# A nanobody against holo-[acyl-carrier-protein] synthase

The target was holo-[acyl-carrier-protein] synthase from Spirochaetota, an enzyme that transfers a phosphopantetheine group from coenzyme A to acyl carrier protein. The sequence used may represent a single domain.

Target sequence: MIEGIGIDVVNIIRIGKLSEAVKQRLFHPLELSDAASLAPGVQSEFLAGRFAAKEALGKALGTGLKGISLQEIWVERQADGSPLLCFCGRAQALVGSRKAMLSISHDQPVAVAVVLLQGGNDGSL

The binder was a nanobody of 115 residues. Both chains were numbered sequentially, without any antibody numbering scheme.

Starting binder: QVQLQESGGGLVQAGGSLRLSCAASGSISGNYVMTWYRQAPGKQREWVATMIRKSYIDYASSVEGRFTLSRDNAKNTVYLQMNSLKPEDTAVYYCNLRSGPAQYWGQGTQVTVSS

Predicted complex (target, then binder):
């Protein structure tokens, strides 16, 4: 059962203008490390997609991300190239046992992310 | 398709150690995220530690320096070494695996730390 859907659109140039201190608050260290390994022209697009994913999650939850460090949410790339939305800490508590599906697309000047939350019944206590 | 089994819980004196195991059966392809949570009676489930990309590890501040997360690729098993245990570590410990859009949870293993 679908329990939530969220979409967010992020301006890539705005992400590129963020200070390093702000980036450290908005992104998981692995996301920043992954971005740093990319060509400079691609880094802002990459981070914009990750930020859009986090905002889209907040919309899918219906409550936003209040009380959550954005470092508790990150996106991994799976073997087939698709994004996997991941969480720890309080972010995981809010998502609970639900399955989070994520899609990200970029076309200058924006990145877009969609998050779908499905009820998770497998192995949940 | 994936099943998780926690083991290694038990009763231990404060200051003691335990090693929890989370064994995964079934096919797990690609990268996955393994997380330990714990839940004491009447409390919310609390995050303990997460392993990302089979190597990057984050710990909750309450356990950092006392707990160590590690893995055995050959057995698809993740271990939580818990040292310097305190009564407040008493809880049911659960492992969680994220692979693709799905989550898998184990049934939990009880850890009881007596003073």
């Amino acid at each position: 059962m679908i329990e939530g859907i969220g979409i967010d659109v992020v301006n890539i140039i705005r992400i590129g203008k963020l200070s390093e201190a702000v980036k450290q608050r908005l992104f998981h260290p692995l996301e920043l490390s992954d971005a740093a390994s990319l060509a400079p022209g691609v880094q802002s697009e990459f981070l914009a997609g990750r930020f859009a994913a986090k905002e889209a999650l907040g919309k899918a939850l219906g409550t936003g991300l209040k009380g959550i460090s954005l470092q508790e949410i990150w996106v991994e790339r799976q073997a087939d190239g698709s994004p996997l939305l991941c969480f720890c800490g309080r972010a995981q508590a809010l998502v609970g046992s639900r399955k989070a599906m994520l899609s990200i697309s970029h076309d200058q000047p924006v990145a877009v992310a969609v998050v779908l939350l499905q009820g998770g019944n497998d192995g949940s206590l | 398709q994936v099943q998780l089994q926690e083991s290694g819980g038990g009763l231990v004196q404060a200051g003691g150690s335990l090693r929890l195991s989370c064994a995964a059966s079934g096919s797990i392809s690609g990268n996955y995220v393994m997380t330990w949570y714990r839940q004491a009676p009447g409390k919310q489930r609390e995050w303990v530690a997460t392993m990302i990309r089979k190597s990057y590890i984050d710990y909750a501040s309450s356990v950092e320096g006392r707990f160590t997360l590690s893995r055995d690729n050959a057995k698809n098993t993740v271990y939580l070494q818990m040292n310097s245990l305190k009564p407040e570590d008493t809880a049911v410990y659960y492992c969680n695996l994220r692979s693709g859009p799905a989550q898998y949870w184990g049934q939990g293993t009880q850890v009881t730390v007596s003073s």

The site on the target centred on strands containing W74, E76, Q78, L84 to F87 and R98 to M101. Around them lay helical residues, including L30, D34 and Q92, and loop residues, including H28, C88 and G89.

Every structure and outcome here came from a computer's prediction of the interface, and none from a laboratory measurement. Each mutant carried one edit and was compared with the working design, meaning the best binder up to that point. Initially this was the starting binder, which could not be placed on the target with confidence.

## CDR3 and CDR1

R98F exchanged a charged arginine in the binder's CDR3 for an aromatic ring. Without a reliable pose, the arginine had no known partners. With R98F, the binder was predicted to hold the target less firmly. The mutant could not be placed reliably either, so no contacts explained the decline, and the edit was dropped.

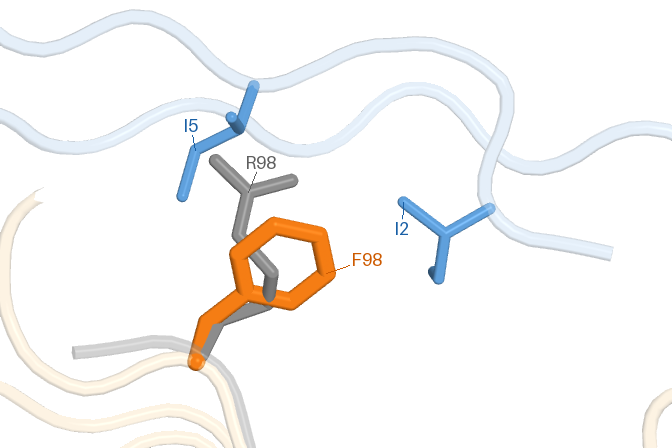
R98F near target I2 and I5, with the old binder laid onto the new pose and, as in all close-ups, the old side chain gray, the new one orange and target residues blue. Only one of the repeated predictions is pictured each time, with dashes for its possible hydrogen bonds; the discussion ignores those that don't recur across predictions.

V33R put a long, charged side chain in place of a small CDR1 valine, whose contacts were likewise undefined. Should this edit be made, the prediction ran, recognition of the target would deteriorate. The pose remained uncertain and offered no explanation, and the binder kept its valine.

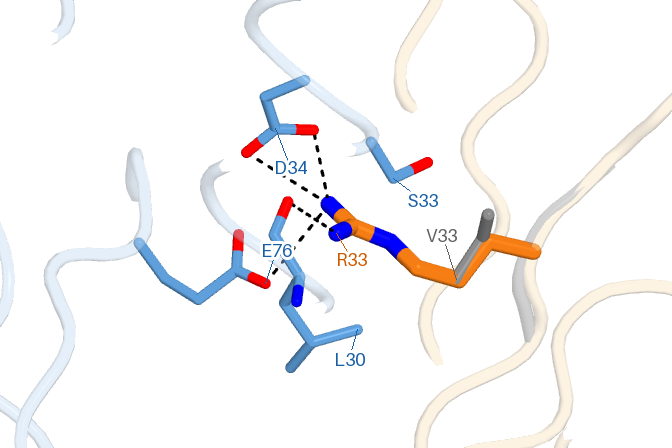
V33R near target L30, S33, D34 and E76, with the old binder laid onto the new pose.

N31T replaced a CDR1 asparagine, also without assignable contacts, with threonine. Given this edit, the binder was expected to bind the target far better. A confident pose emerged, in which the threonine packed against the target's E76 and L84. Its branched side chain, which carries a methyl group, probably suited the leucine surface better than a polar amide did. The N31T mutant became the working design.

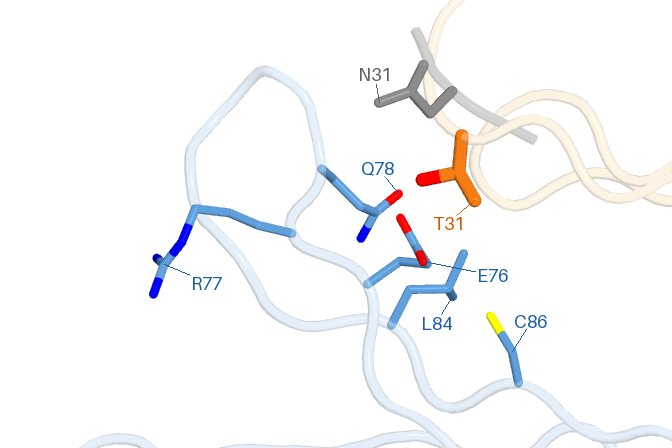
N31T with target E76, R77, Q78, L84 and C86.

## CDR2 and the target's helical edge

Y56S removed a CDR2 ring that rested against the target's H28, P29 and L30. The takeaway was that predicted binding deteriorated sharply. The mutant no longer had a dependable pose. Serine keeps a hydroxyl but is probably much too small to cover that patch, and the tyrosine stayed.

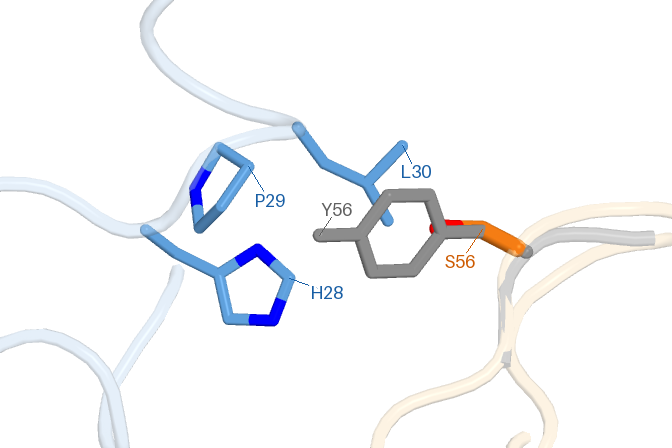
Y56S with target H28, P29 and L30.

R53N shortened and neutralized a CDR2 arginine that packed on the target's L30 and formed salt bridges with D34 and E76. With R53N, the modelled binder held the target far less firmly. Its placement became uncertain, plausibly because asparagine has neither the reach nor the charge to pair with those acids. The edit was discarded.

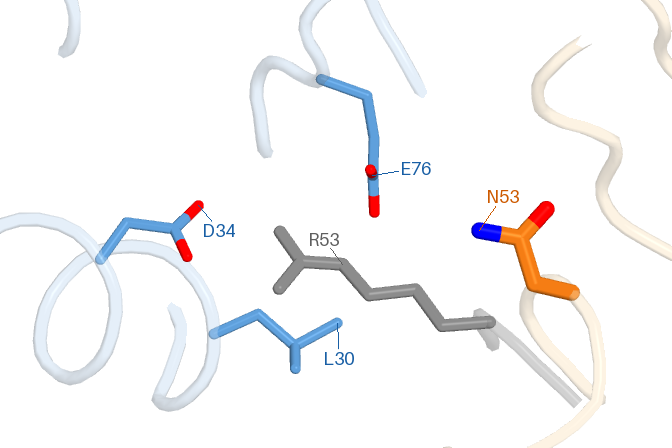
R53N with target L30, D34 and E76.

## CDR3 and the target's strands

G100H added a ring at a CDR3 glycine that only grazed the target's Q78 and L84. Were this edit made, recognition was predicted to deteriorate greatly. No trustworthy pose remained. Histidine may have crowded the strands, or the loop may have needed a backbone shape that glycine adopts easily. The working design kept G100.

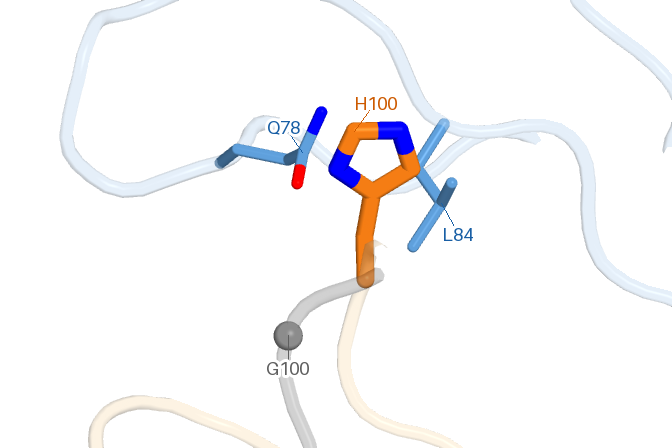
G100H near target Q78 and L84, with the mutant laid onto the earlier design's pose.

R98Q put a neutral amide at binder position 98. In the working design, the arginine there packed on the target's L84 and hydrogen-bonded to the backbone of L85. If the binder was given R98Q, the prediction was that it would bind far better. Glutamine kept the bond to L85 and now packed on the target's C86 and F87. Elsewhere, binder Y37 gained a hydrogen bond to the backbone of target G89, and binder P101 settled against target L84 and M101.

A shorter, uncharged side chain that could still hydrogen-bond apparently let the binder seat more closely. Phenylalanine offers no such polar group, although it had been tried in the starting binder, which limited the comparison. R98Q joined N31T in the working design.

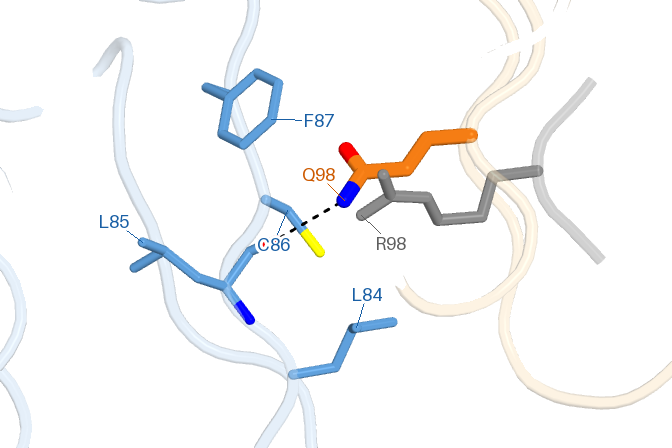
R98Q with target L84, L85, C86 and F87.

A102N placed an amide at a CDR3 alanine that only brushed the target's K99. The upshot was that computed binding held about steady. Asparagine formed a hydrogen bond to K99, while neighbouring binder Q103 lost its bond to the backbone of target R98. The gain and loss may have cancelled, and the edit was not carried forward.

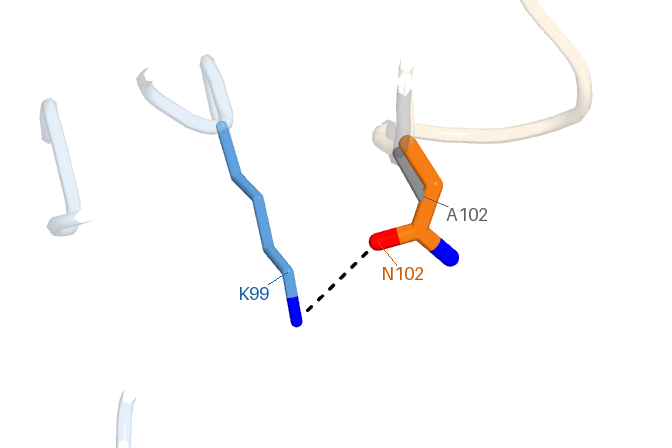
A102N with target K99.

## CDR2 around the target's L30 and W74

I52L moved the branch point of a CDR2 side chain that packed on the target's L30 and W74. With I52L, the binder was predicted to grip the target much less firmly. Leucine touched the same residues, and binder Y56 gained contact with target P29, but binder T31 and P101 both came away from target L84. The altered shape seemed to shift the binder at a cost to distant packing, so isoleucine was retained.

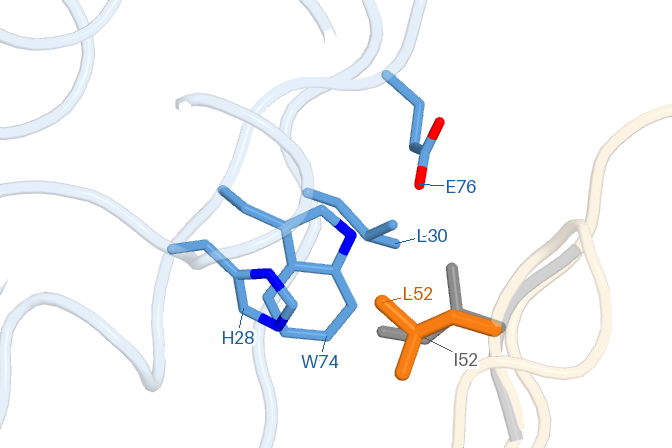
I52L with target H28, L30, W74 and E76.

R53K kept the positive charge of the binder arginine, which now packed on the target's L30 and E76 and paired with D34 and E76. Should this edit be made, recognition was expected to decline steeply. Lysine kept only the salt bridge to E76, and binder W47 lost its packing on target C88. Charge alone appeared insufficient, since arginine's broad guanidinium group can span acids that lysine's single amine may not. The edit was rejected.

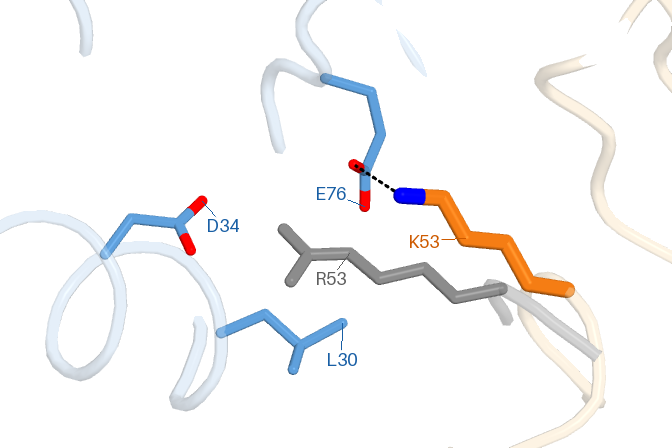
R53K with target L30, D34 and E76.

S55D introduced a negative charge at a CDR2 serine that had no lasting contact with the target. Given S55D, the binder would likely bind about as before, according to the prediction. Aspartate found no steady partner either, which suggested that this position lay outside the interface. The working design was unchanged.

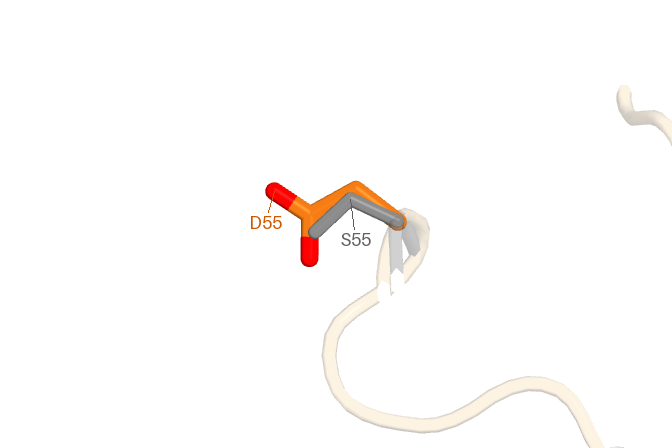
S55D, with no target residue close enough to be drawn.

I52Y put a large aromatic side chain in place of the binder isoleucine lying against target L30 and W74. The takeaway was a large fall in predicted binding. Tyrosine kept those partners and added both packing and a hydrogen bond with the target's H28, yet binder P101 lost its hold on target L84. As with leucine, a different shape here probably disturbed the seating of CDR3, and the extra local contacts did not compensate. I52 stayed.

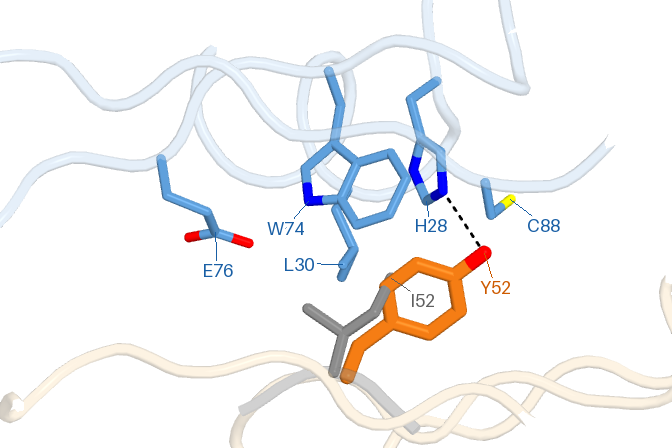
I52Y with target H28, L30, W74, E76 and C88.

Y56P substituted proline for the binder tyrosine, which at this stage packed on the target's H28 and L30. With Y56P, the binder's modelled hold on the target was far weaker. Proline reached only L30. Binder D58 picked up a hydrogen bond to target H28, but binder P101 left target L84. Losing the aromatic ring probably mattered, and proline may also have strained the backbone. The mutant was set aside.

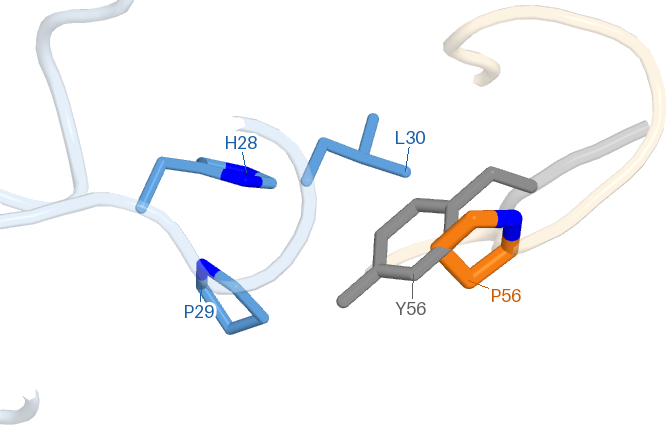
Y56P with target H28, P29 and L30.

## The CDR loops across the site

T35V swapped a hydroxyl for a methyl group at a CDR1 threonine that made only light contact with the target's C88. Were the edit made, recognition was predicted to suffer badly. The mutant could not be positioned with confidence. So faint a contact did not explain this, though the hydroxyl may have supported the binder's own structure. Threonine was kept.

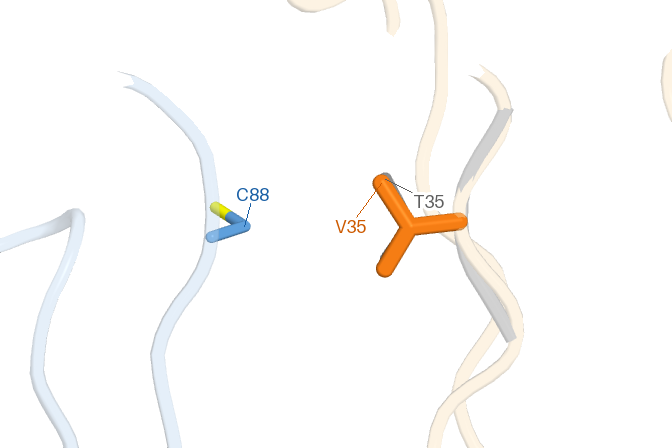
T35V near target C88, with the mutant laid onto the earlier design's pose.

Y56Q placed a flexible amide where the binder's tyrosine lay on target H28 and L30. If given this edit, the binder was expected to bind worse. Glutamine kept the packing on L30 but lost H28, which again hydrogen-bonded to binder D58. The decline was smaller than with serine or proline, perhaps because glutamine filled part of the ring's space without constraining the backbone. The tyrosine remained.

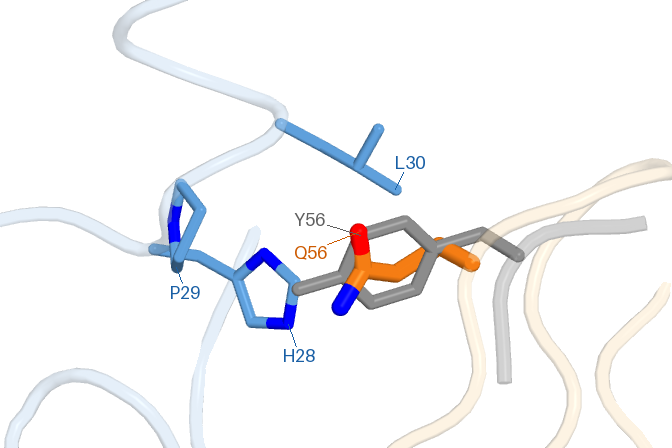
Y56Q with target H28, P29 and L30.

A102Q tried a longer amide at the CDR3 alanine that skimmed the target's K99. The takeaway was that predicted binding stayed roughly level. Glutamine also made only glancing contact with K99, and binder Q103 again lost its bond to the backbone of target R98. That loss seemed to cost little even without a replacement bond. The edit was not adopted.

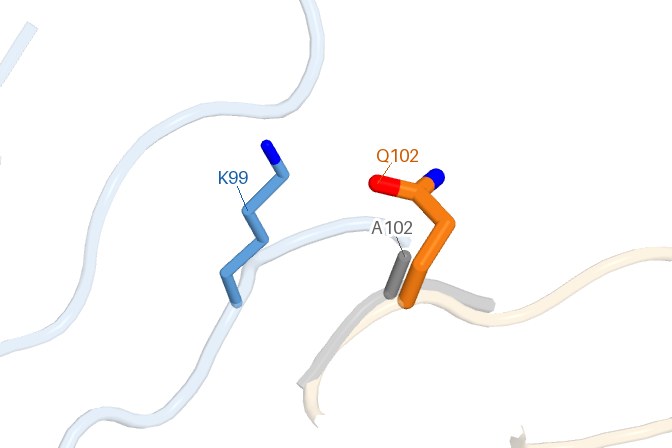
A102Q with target K99.

R53F put an uncharged ring in place of the binder arginine that packed on target L30 and E76 and formed salt bridges with D34 and E76. With R53F, the binder was computed to hold the target far less firmly. No reliable pose was found. Phenylalanine might suit a leucine surface, but it cannot pair with acids, which was the likely problem. The arginine was kept.

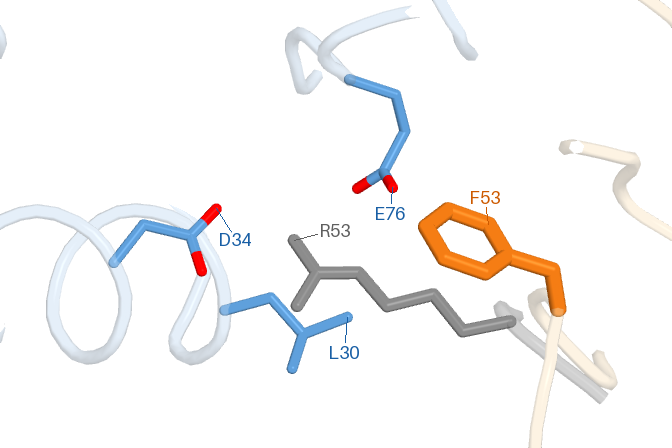
R53F near target L30, D34 and E76, with the mutant laid onto the earlier design's pose.

## The whole interface

The best design overall carried N31T and R98Q. It had a confident pose and was predicted to bind far better than the starting binder.

Final binder: QVQLQESGGGLVQAGGSLRLSCAASGSISGTYVMTWYRQAPGKQREWVATMIRKSYIDYASSVEGRFTLSRDNAKNTVYLQMNSLKPEDTAVYYCNLQSGPAQYWGQGTQVTVSS

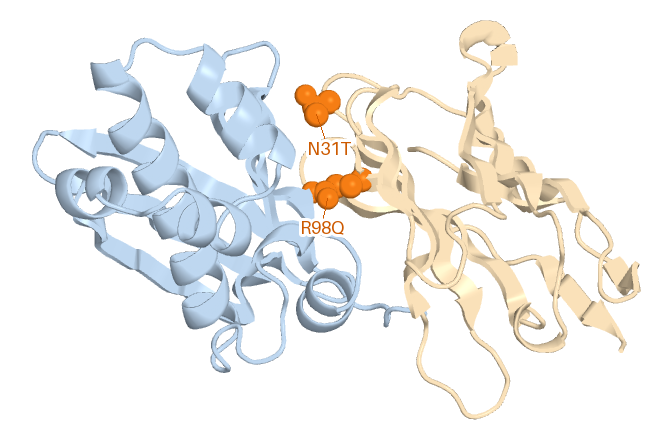
The final complex, with the target pale blue, the binder pale orange and the side chains that differ from the start shown as orange spheres.

Along the target's strands, the predictions favored modest, uncharged binder side chains: threonine at 31 against E76 and L84, and glutamine at 98 against C86, F87 and the L85 backbone. Binder V33 packed on target W74 and C86, and binder P101 on target L84 and M101. Binder Q103 hydrogen-bonded to target Q92 and the backbones of G96 and R98. The binder's framework residues Y37, R45, W47, Y94 and W105 extended the interface over target C88, G89, Q92 and L125, although none was varied.

In CDR2, the predictions favored isoleucine at 52 against the target's L30 and W74, arginine at 53 to span D34 and E76, and tyrosine at 56 over H28 and L30. Binder positions 55 and 102 tolerated the polar replacements tried, without gain.

The predictions argued against arginine at binder position 33, phenylalanine at 98, bulk at G100 and removal of the T35 hydroxyl. They also disfavored every replacement tried at 52, 53 and 56, including the conservative I52L and R53K. Designs fared best with side chains whose exact shape and chemistry fitted locally while leaving the binder's packing on target L84 intact.